Substitutions in a minibinder against a winged-helix transcriptional regulator

The target, a bacterial two-component transcriptional regulator of the winged-helix family: MVDAGDLVIDLGAATVTRAGERVHLTPREWGVLQMLVAHRGRLVTQRQLLQTVWGPAYTEETQYLRVYMGQLRRKLETDPAHPRHLITEAGRGYRFEVPAAGERPSEDR

The starting binder, 89 residues long: QPFLLESLNSKAAKEFLSYIRRKFKISLSTARIIFFLLQDLAESGVDDKDDYIDYLREFIDDNTDISSDASDEELEEAVEQYFEMLKKQ

Folding the sequences together gives this model.
Amino acid sequence: MVDAGDLVIDLGAATVTRAGERVHLTPREWGVLQMLVAHRGRLVTQRQLLQTVWGPAYTEETQYLRVYMGQLRRKLETDPAHPRHLITEAGRGYRFEVPAAGERPSEDR
Amino acid sequence: QPFLLESLNSKAAKEFLSYIRRKFKISLSTARIIFFLLQDLAESGVDDKDDYIDYLREFIDDNTDISSDASDEELEEAVEQYFEMLKKQ
């Protein structure tokens, strides 16, 4: 269970909620998100994502990944143009950021 | 258990890709993206063609680098051709 504020991701149950509402992801959308969340805070390269989600024949098809990242941001980010969780590392890949998890209710304690 | 759809290498998939390329005047790369988006819906168990049409519309509207002036009628026809491809498997 990864709690990123308004976004809650359960890798074991393969579910995503945003602001308490279930968000439907397609299999490849989930495949991308799952991989980023499993490595949260760390770069996942374009090659790794493409190989895992599309297969070894597609490791250079970075445009596929850009399209799917756009779909994920639209579904999961408050402002897709200024993502807070699904971060591009230009020329290298992507990273899932978790704000200080669990700090929302007790952040100033 | 999940239904595993055929890869881009099948004869039926190649025919669909050729159709989409001609219909929307797009690159093979863009046509493959459309194929994978539709395949994802099919593997999710979506069987309502209107849901496929809506998904394609969103993709086209959001991707200015590969946008086309596709009418709703053209999108409906493309989805019908995708389902015909599935029958040929």

The site combines an aromatic and aliphatic patch (target W54, Y58, Y64, V67 and Y68) with polar residues such as target T26, R28, E29, Q63 and R74. The binder approaches it mainly with helices 2 and 3. All structures and outcomes here are computed, and none has been checked by experiment. Each round alters the reference, meaning the best design so far, and its substitutions carry forward only if it becomes the new reference.

Round 1. What happens when L37→V shortens a side chain in binder helix 2? Prediction: the design ranks about the same, and the reference stays. Leucine rests against target Y68, whereas valine only grazes it, and the backbone hydrogen bond from binder F36 to that tyrosine disappears. A slightly smaller hydrophobic residue seems tolerable here.

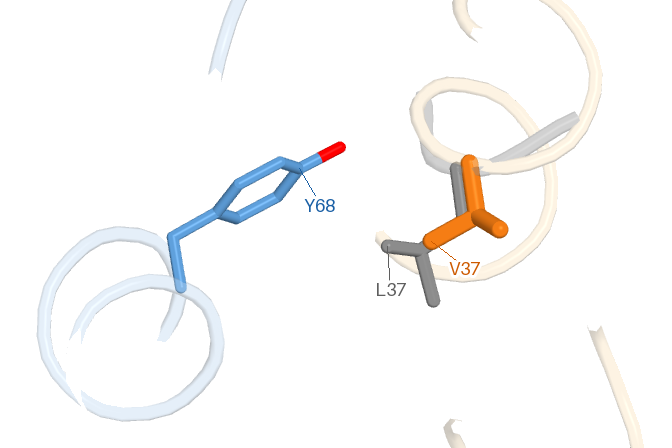
Binder L37→V beside target Y68, with the old side chain in gray, the new one in orange and target residues in blue. Only one of the repeated predictions is pictured each time, with dashes for its possible hydrogen bonds; the text follows the consensus of the predictions, so the two can differ.

Round 2. How does helix 2 respond to R32→F with D40→E? Prediction: the design ranks far lower, with no reliable placement on the target. In the reference, binder R32 lies against target Y64, while binder D40 hydrogen-bonds to target T26 and Y68 and forms a salt bridge with target R28. Glutamate keeps the charge but may be too long for that arrangement, although the phenylalanine could also be responsible.

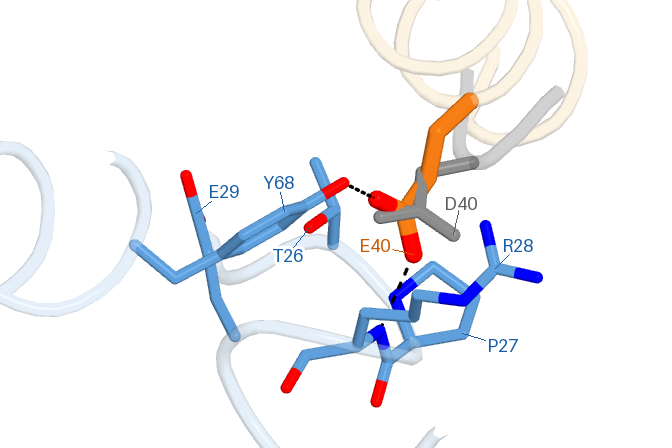
Binder D40→E with target T26, P27, R28, E29 and Y68.

Round 3. What follows from F59→S, which puts a small polar residue in helix 3? Prediction: the substitution is predicted to stabilize the complex greatly, and it enters the reference. Phenylalanine leans on target V67; serine instead hydrogen-bonds to target Q71. Binder E58 now meets target R74, and binder N63 reaches target V67. Removing the ring probably lets this part of the binder settle more closely.

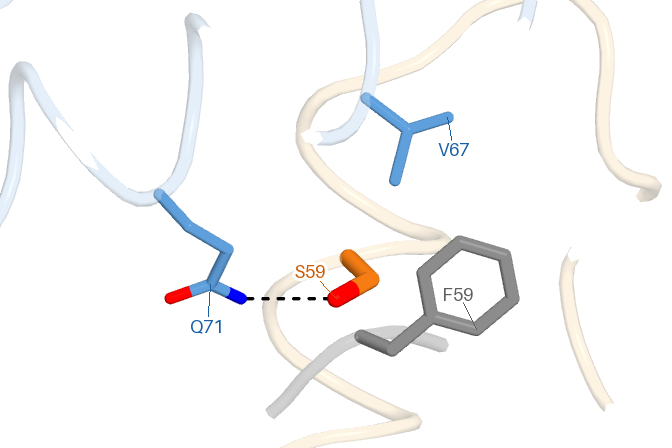
Binder F59→S with target V67 and Q71.

Round 4. Where do two aromatic replacements in helix 2, L37→W and S44→Y, lead? Prediction: the design ranks far worse, and its binding geometry is uncertain. In the reference, binder L37 nestles against target V67 and Y68, and binder S44 skims target H24, T26 and P27. Either large ring could crowd the interface.

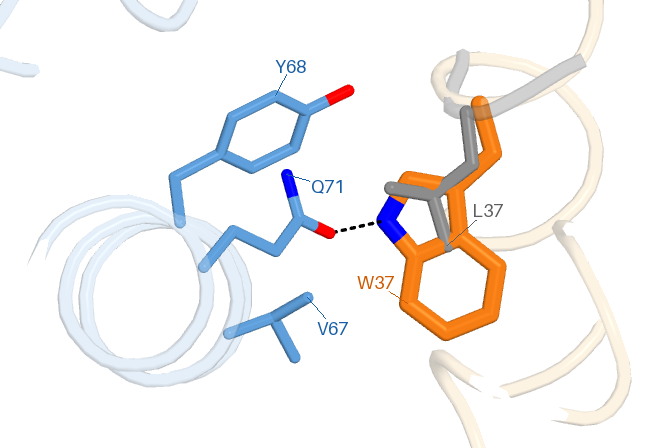
Binder L37→W with target V67, Y68 and Q71.

Round 5. What about the neighboring substitutions F36→Y and L37→F? Prediction: the pair is predicted to destabilize the complex severely, leaving no dependable model of it. Binder F36 normally sits among target R28, W54, Y58 and Y64, with binder L37 against target V67 and Y68. An added hydroxyl may fit poorly in the first space, or a ring in the second; this round cannot tell which.

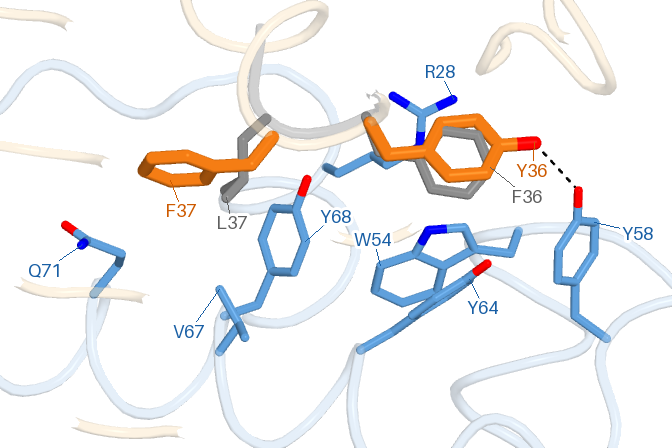
Binder F36→Y and L37→F with target R28, W54, Y58, Y64, V67, Y68 and Q71.

Round 6. What is the effect of adding charges through L37→K and S44→D? Prediction: the design ranks much lower and again cannot be placed reliably. Lysine puts a charge where leucine covers target V67 and Y68, which is plausibly costly. The aspartate, replacing a serine near target H24, T26 and P27, may contribute too.

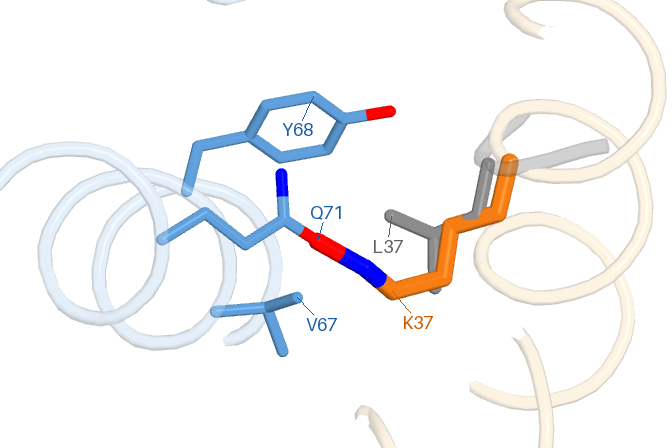
Binder L37→K with target V67, Y68 and Q71.

Round 7. How do Q1→S at the binder's N-terminus and T30→N in helix 2 fare? Prediction: the design ranks higher, and both join the reference. Position 1 has no persistent target contact before or after. Threonine 30 has none either, while asparagine just brushes target Q63. So faint a contact does little to explain the gain.

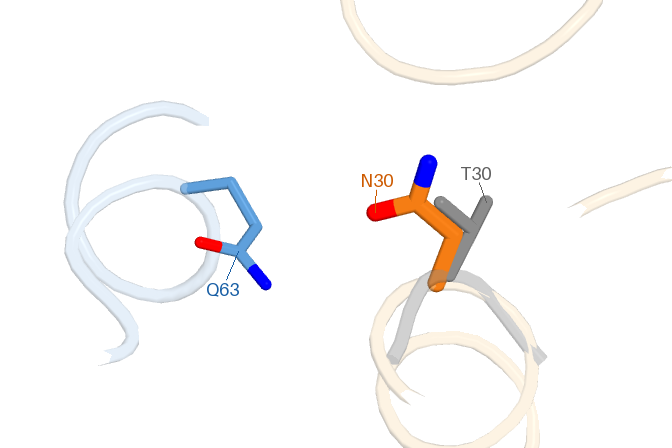
Binder T30→N beside target Q63.

Round 8. Does trimming helix 2 with I33→V make a difference? Prediction: the rank is essentially unchanged, so isoleucine stays. Valine keeps the contacts with target Y64 and V67 but lets go of target Q63, and binder R32 loses touch with target Y58. Either branched side chain appears able to cover the hydrophobic surface.

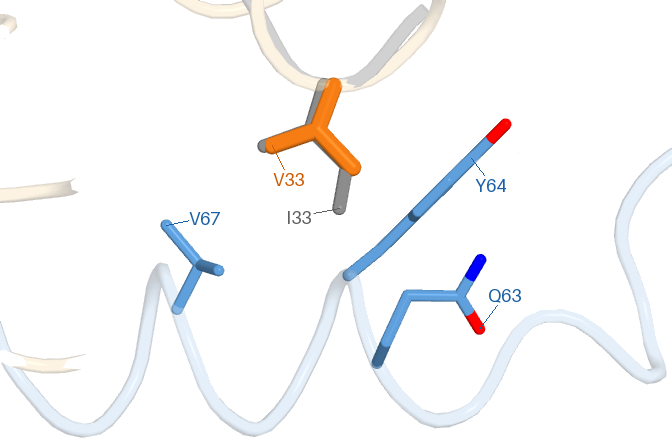
Binder I33→V with target Q63, Y64 and V67.

Round 9. What comes of combining D40→T in helix 2, S59→Q in helix 3 and D65→E in the following loop? Prediction: the design ranks far worse, without a trustworthy bound arrangement. In the reference, binder D40 and D65 form salt bridges with target R28 and R66 respectively, and binder S59 hydrogen-bonds to target Q71. Threonine removes a charge and the other two add length, so there are several possible causes.

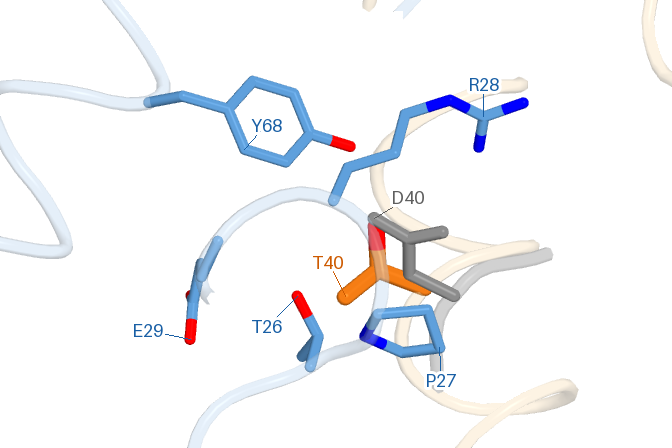
Binder D40→T, with the variant laid onto the earlier design's pose, near target T26, P27, R28, E29 and Y68.

Round 10. What happens when S29→I makes a helix 2 position hydrophobic? Prediction: the design ranks level with the reference, which is retained. Serine hydrogen-bonds to target E61 and Q63. Isoleucine instead presses against target Q63 and Y64, with a backbone hydrogen bond to the latter, while binder L8 and R32 lose contact with target Y58. The gains and losses seem to cancel.

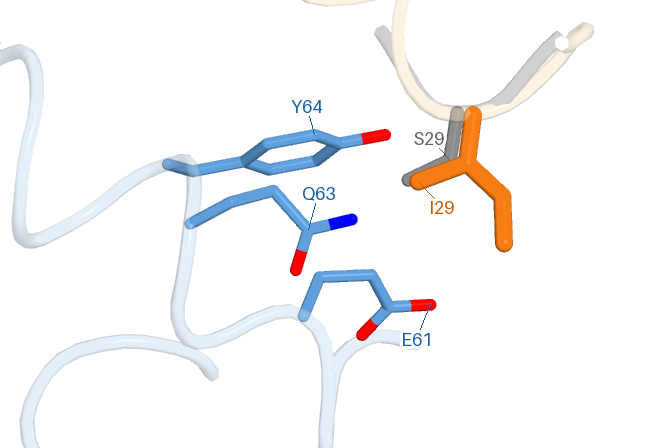
Binder S29→I with target E61, Q63 and Y64.

Round 11. How does the binder fare with R32→I and Q39→Y in helix 2, plus N63→Q in the loop after helix 3? Prediction: the design ranks lower. Position 32 moves from target Y58 to Y64, and the new glutamine extends the contact with target V67 to R66 and G70. Tyrosine loses the hydrogen bond from binder Q39 to target R28, and binder F36 also parts from that arginine. Disturbance around target R28 may be the cost, even though binder E43 gains a salt bridge to it.

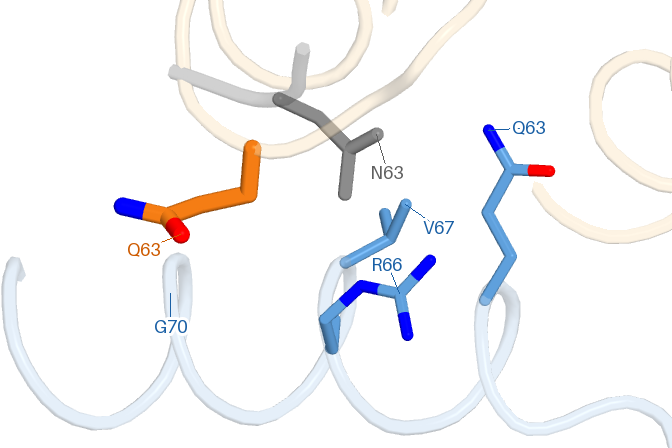
Binder N63→Q with target Q63, R66, V67 and G70.

Round 12. What results from L4→F in the N-terminal loop, with N30→T and D40→N in helix 2? Prediction: predicted affinity decreases sharply, and the binder shifts on the target. Asparagine 40 keeps the hydrogen bonds to target T26 and Y68 but loses the salt bridge and other contacts with target R28. Binder residue 4 moves from target R28 to Y58, threonine 30 makes no lasting contact, and binder S29 loses its hydrogen bonds. The missing charge is a plausible cause, though it is not isolated.

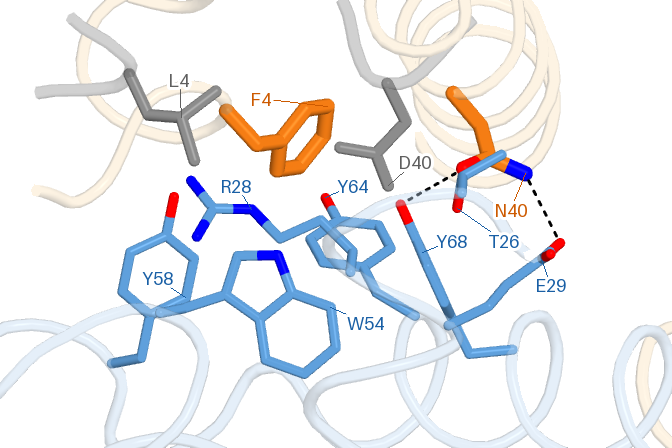
Binder D40→N and L4→F with target T26, R28, E29, W54, Y58, Y64 and Y68.

Round 13. What do S29→I, R32→E and I33→V do together in helix 2? Prediction: predicted affinity increases, and all three pass into the reference. Isoleucine replaces serine's hydrogen bonds with close contact against target E61, Q63 and Y64, and valine preserves the contacts with target Q63, Y64 and V67. Where arginine touches target Y58, glutamate hydrogen-bonds to target Y64. Binder N30 also gains a hydrogen bond to target Q63. Since S29→I and I33→V are each neutral alone, the benefit may come from the glutamate or from the combination.

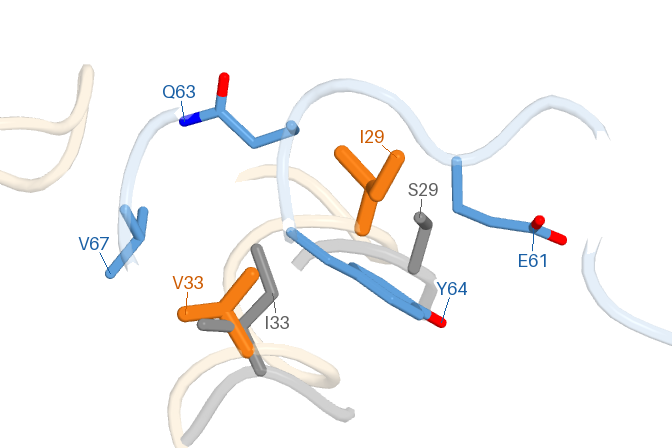
Binder I33→V and S29→I with target E61, Q63, Y64 and V67.

Round 14. What is the outcome of N30→S in helix 2, Y55→D in helix 3 and D65→S in the loop beyond? Prediction: the design ranks much worse. None of the new residues holds a target contact. Binder N30 had supplied a hydrogen bond to target Q63, which binder D65 only brushes, and binder Y55 had hydrogen-bonded to target E29 while resting on target Q71. Aspartate is shorter than tyrosine and could be repelled by target E29, but the losses cannot be separated.

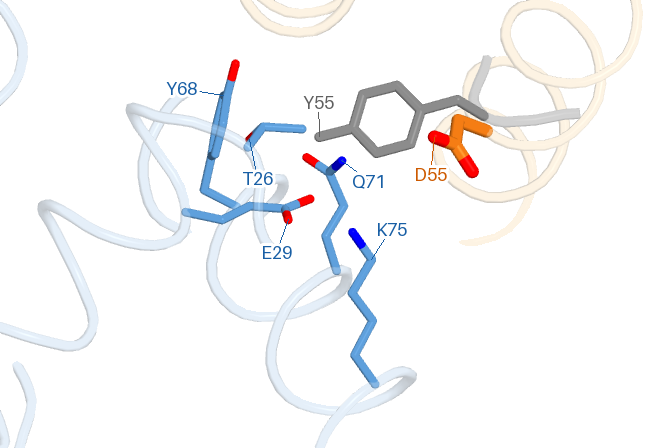
Binder Y55→D with target T26, E29, Y68, Q71 and K75.

Round 15. What does S44→E in helix 2 change? Prediction: the design ranks neither higher nor lower, and serine remains. Glutamate turns a glancing approach into a hydrogen bond with target H24 and firmer contact with target P27. Meanwhile, binder D40 loses its hydrogen bond to the backbone of target R28, and binder Y55 leaves target Q71, possibly offsetting the gain.

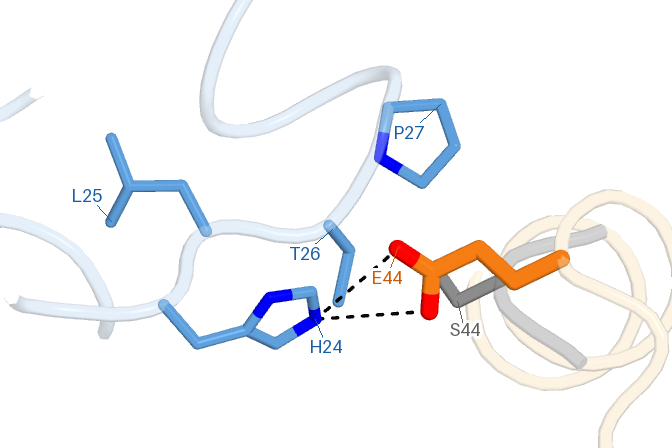
Binder S44→E with target H24, L25, T26 and P27.

Round 16. How does E32→L, a hydrophobic replacement in helix 2, compare? Prediction: the substitution is predicted to destabilize the complex. Leucine cannot make glutamate's hydrogen bond and hardly reaches target Y64, and binder I29 loses contact with target E61. New links from binder E58 to target Q71 and binder D65 to target R66 apparently do not compensate. This single substitution suggests that a polar partner suits target Y64 here.

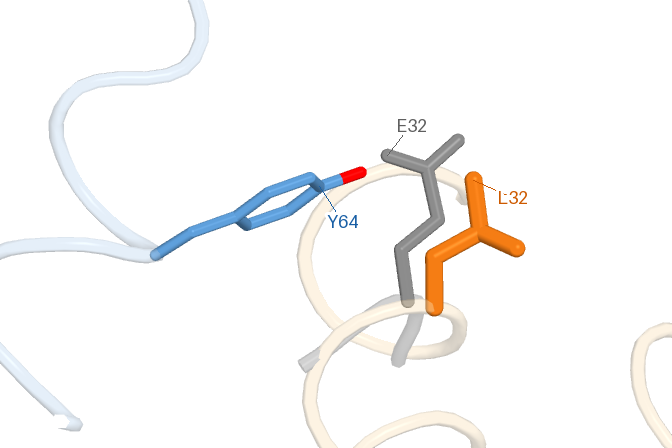
Binder E32→L beside target Y64.

Round 17. Does F3→L in the N-terminal loop matter? Prediction: the rank holds roughly steady, and the reference is kept. Phenylalanine only skims target P27, and leucine has no consistent contact, so the position probably contributes little.

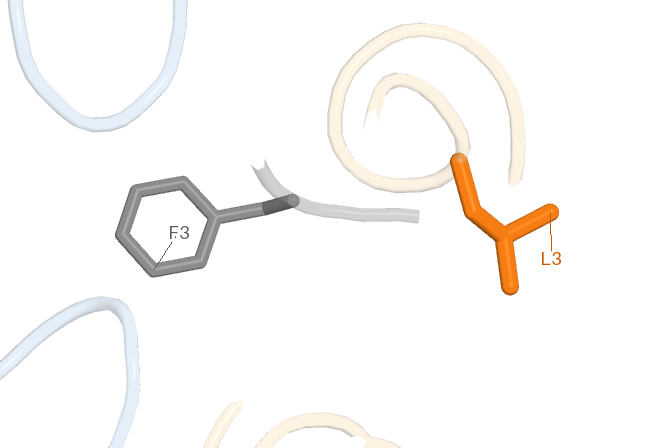
Binder F3→L, with the old binder laid onto the new pose and no target residue close enough to draw.

Round 18. What follows when I29→V and L37→A shrink two helix 2 side chains? Prediction: the design ranks far lower. Valine retains target Q63 but loses target E61 and Y64, and alanine gives up target V67 and Y68. Hydrogen bonds also vanish from binder N30 to target Q63, and from binder D40 to target T26 and the R28 backbone. Reduced packing may loosen the helix, though neither substitution is tested alone.

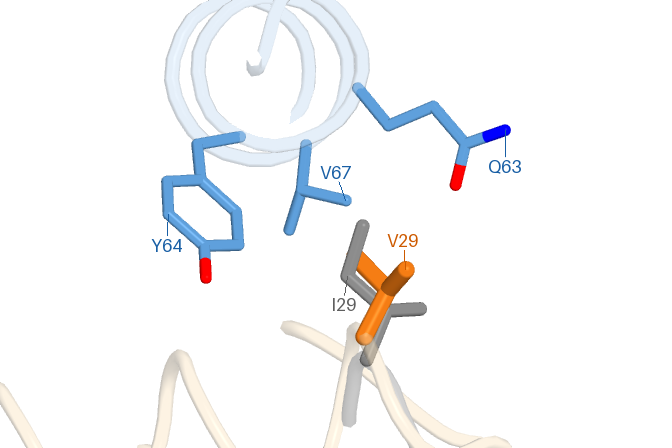
Binder I29→V, with the old binder laid onto the new pose, near target Q63, Y64 and V67.

The best design comes from round 13 and carries Q1→S, S29→I, T30→N, R32→E, I33→V and F59→S. It ranks far higher than the start, and its interface is modelled with confidence.

Its sequence: SPFLLESLNSKAAKEFLSYIRRKFKISLINAEVIFFLLQDLAESGVDDKDDYIDYLRESIDDNTDISSDASDEELEEAVEQYFEMLKKQ

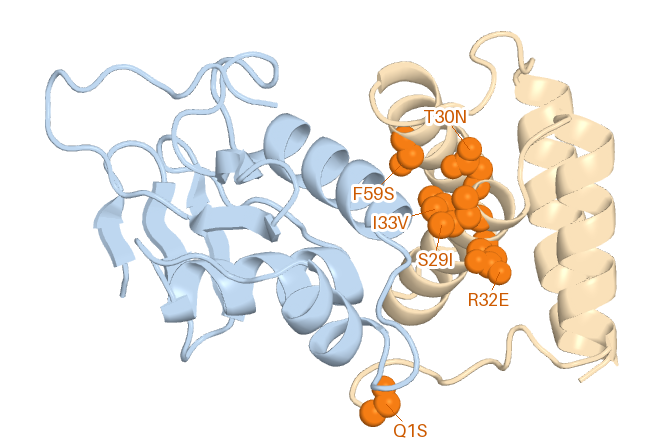
The whole final complex, with the target in pale blue, the binder in pale orange and side chains that differ from the start as orange spheres.

For this target, the predictions favor a helix 2 that covers the aromatic patch. Binder F36 sits among target R28, W54, Y58 and Y64, with medium-sized aliphatic residues at binder positions 29, 33 and 37 against target Y64, V67 and Y68. Polar partners surround them: binder D40 for target T26, R28 and Y68, binder Q39 for target R28, binder N30 for target Q63 and binder E32 for target Y64. In helix 3, the favored design uses a small serine at 59 for target Q71, tyrosine at 55 for target E29, and acidic residues at 58 and 62 for target R74. Binder positions 3 and 44 tolerate leucine and glutamate respectively, without predicted gain.

Single substitutions argue against phenylalanine at binder position 59 and leucine at 32. The predictions also discourage replacing binder F36, D40 or Y55, or putting an aromatic, charged or very small residue at 37, although those warnings rest on rounds with several substitutions.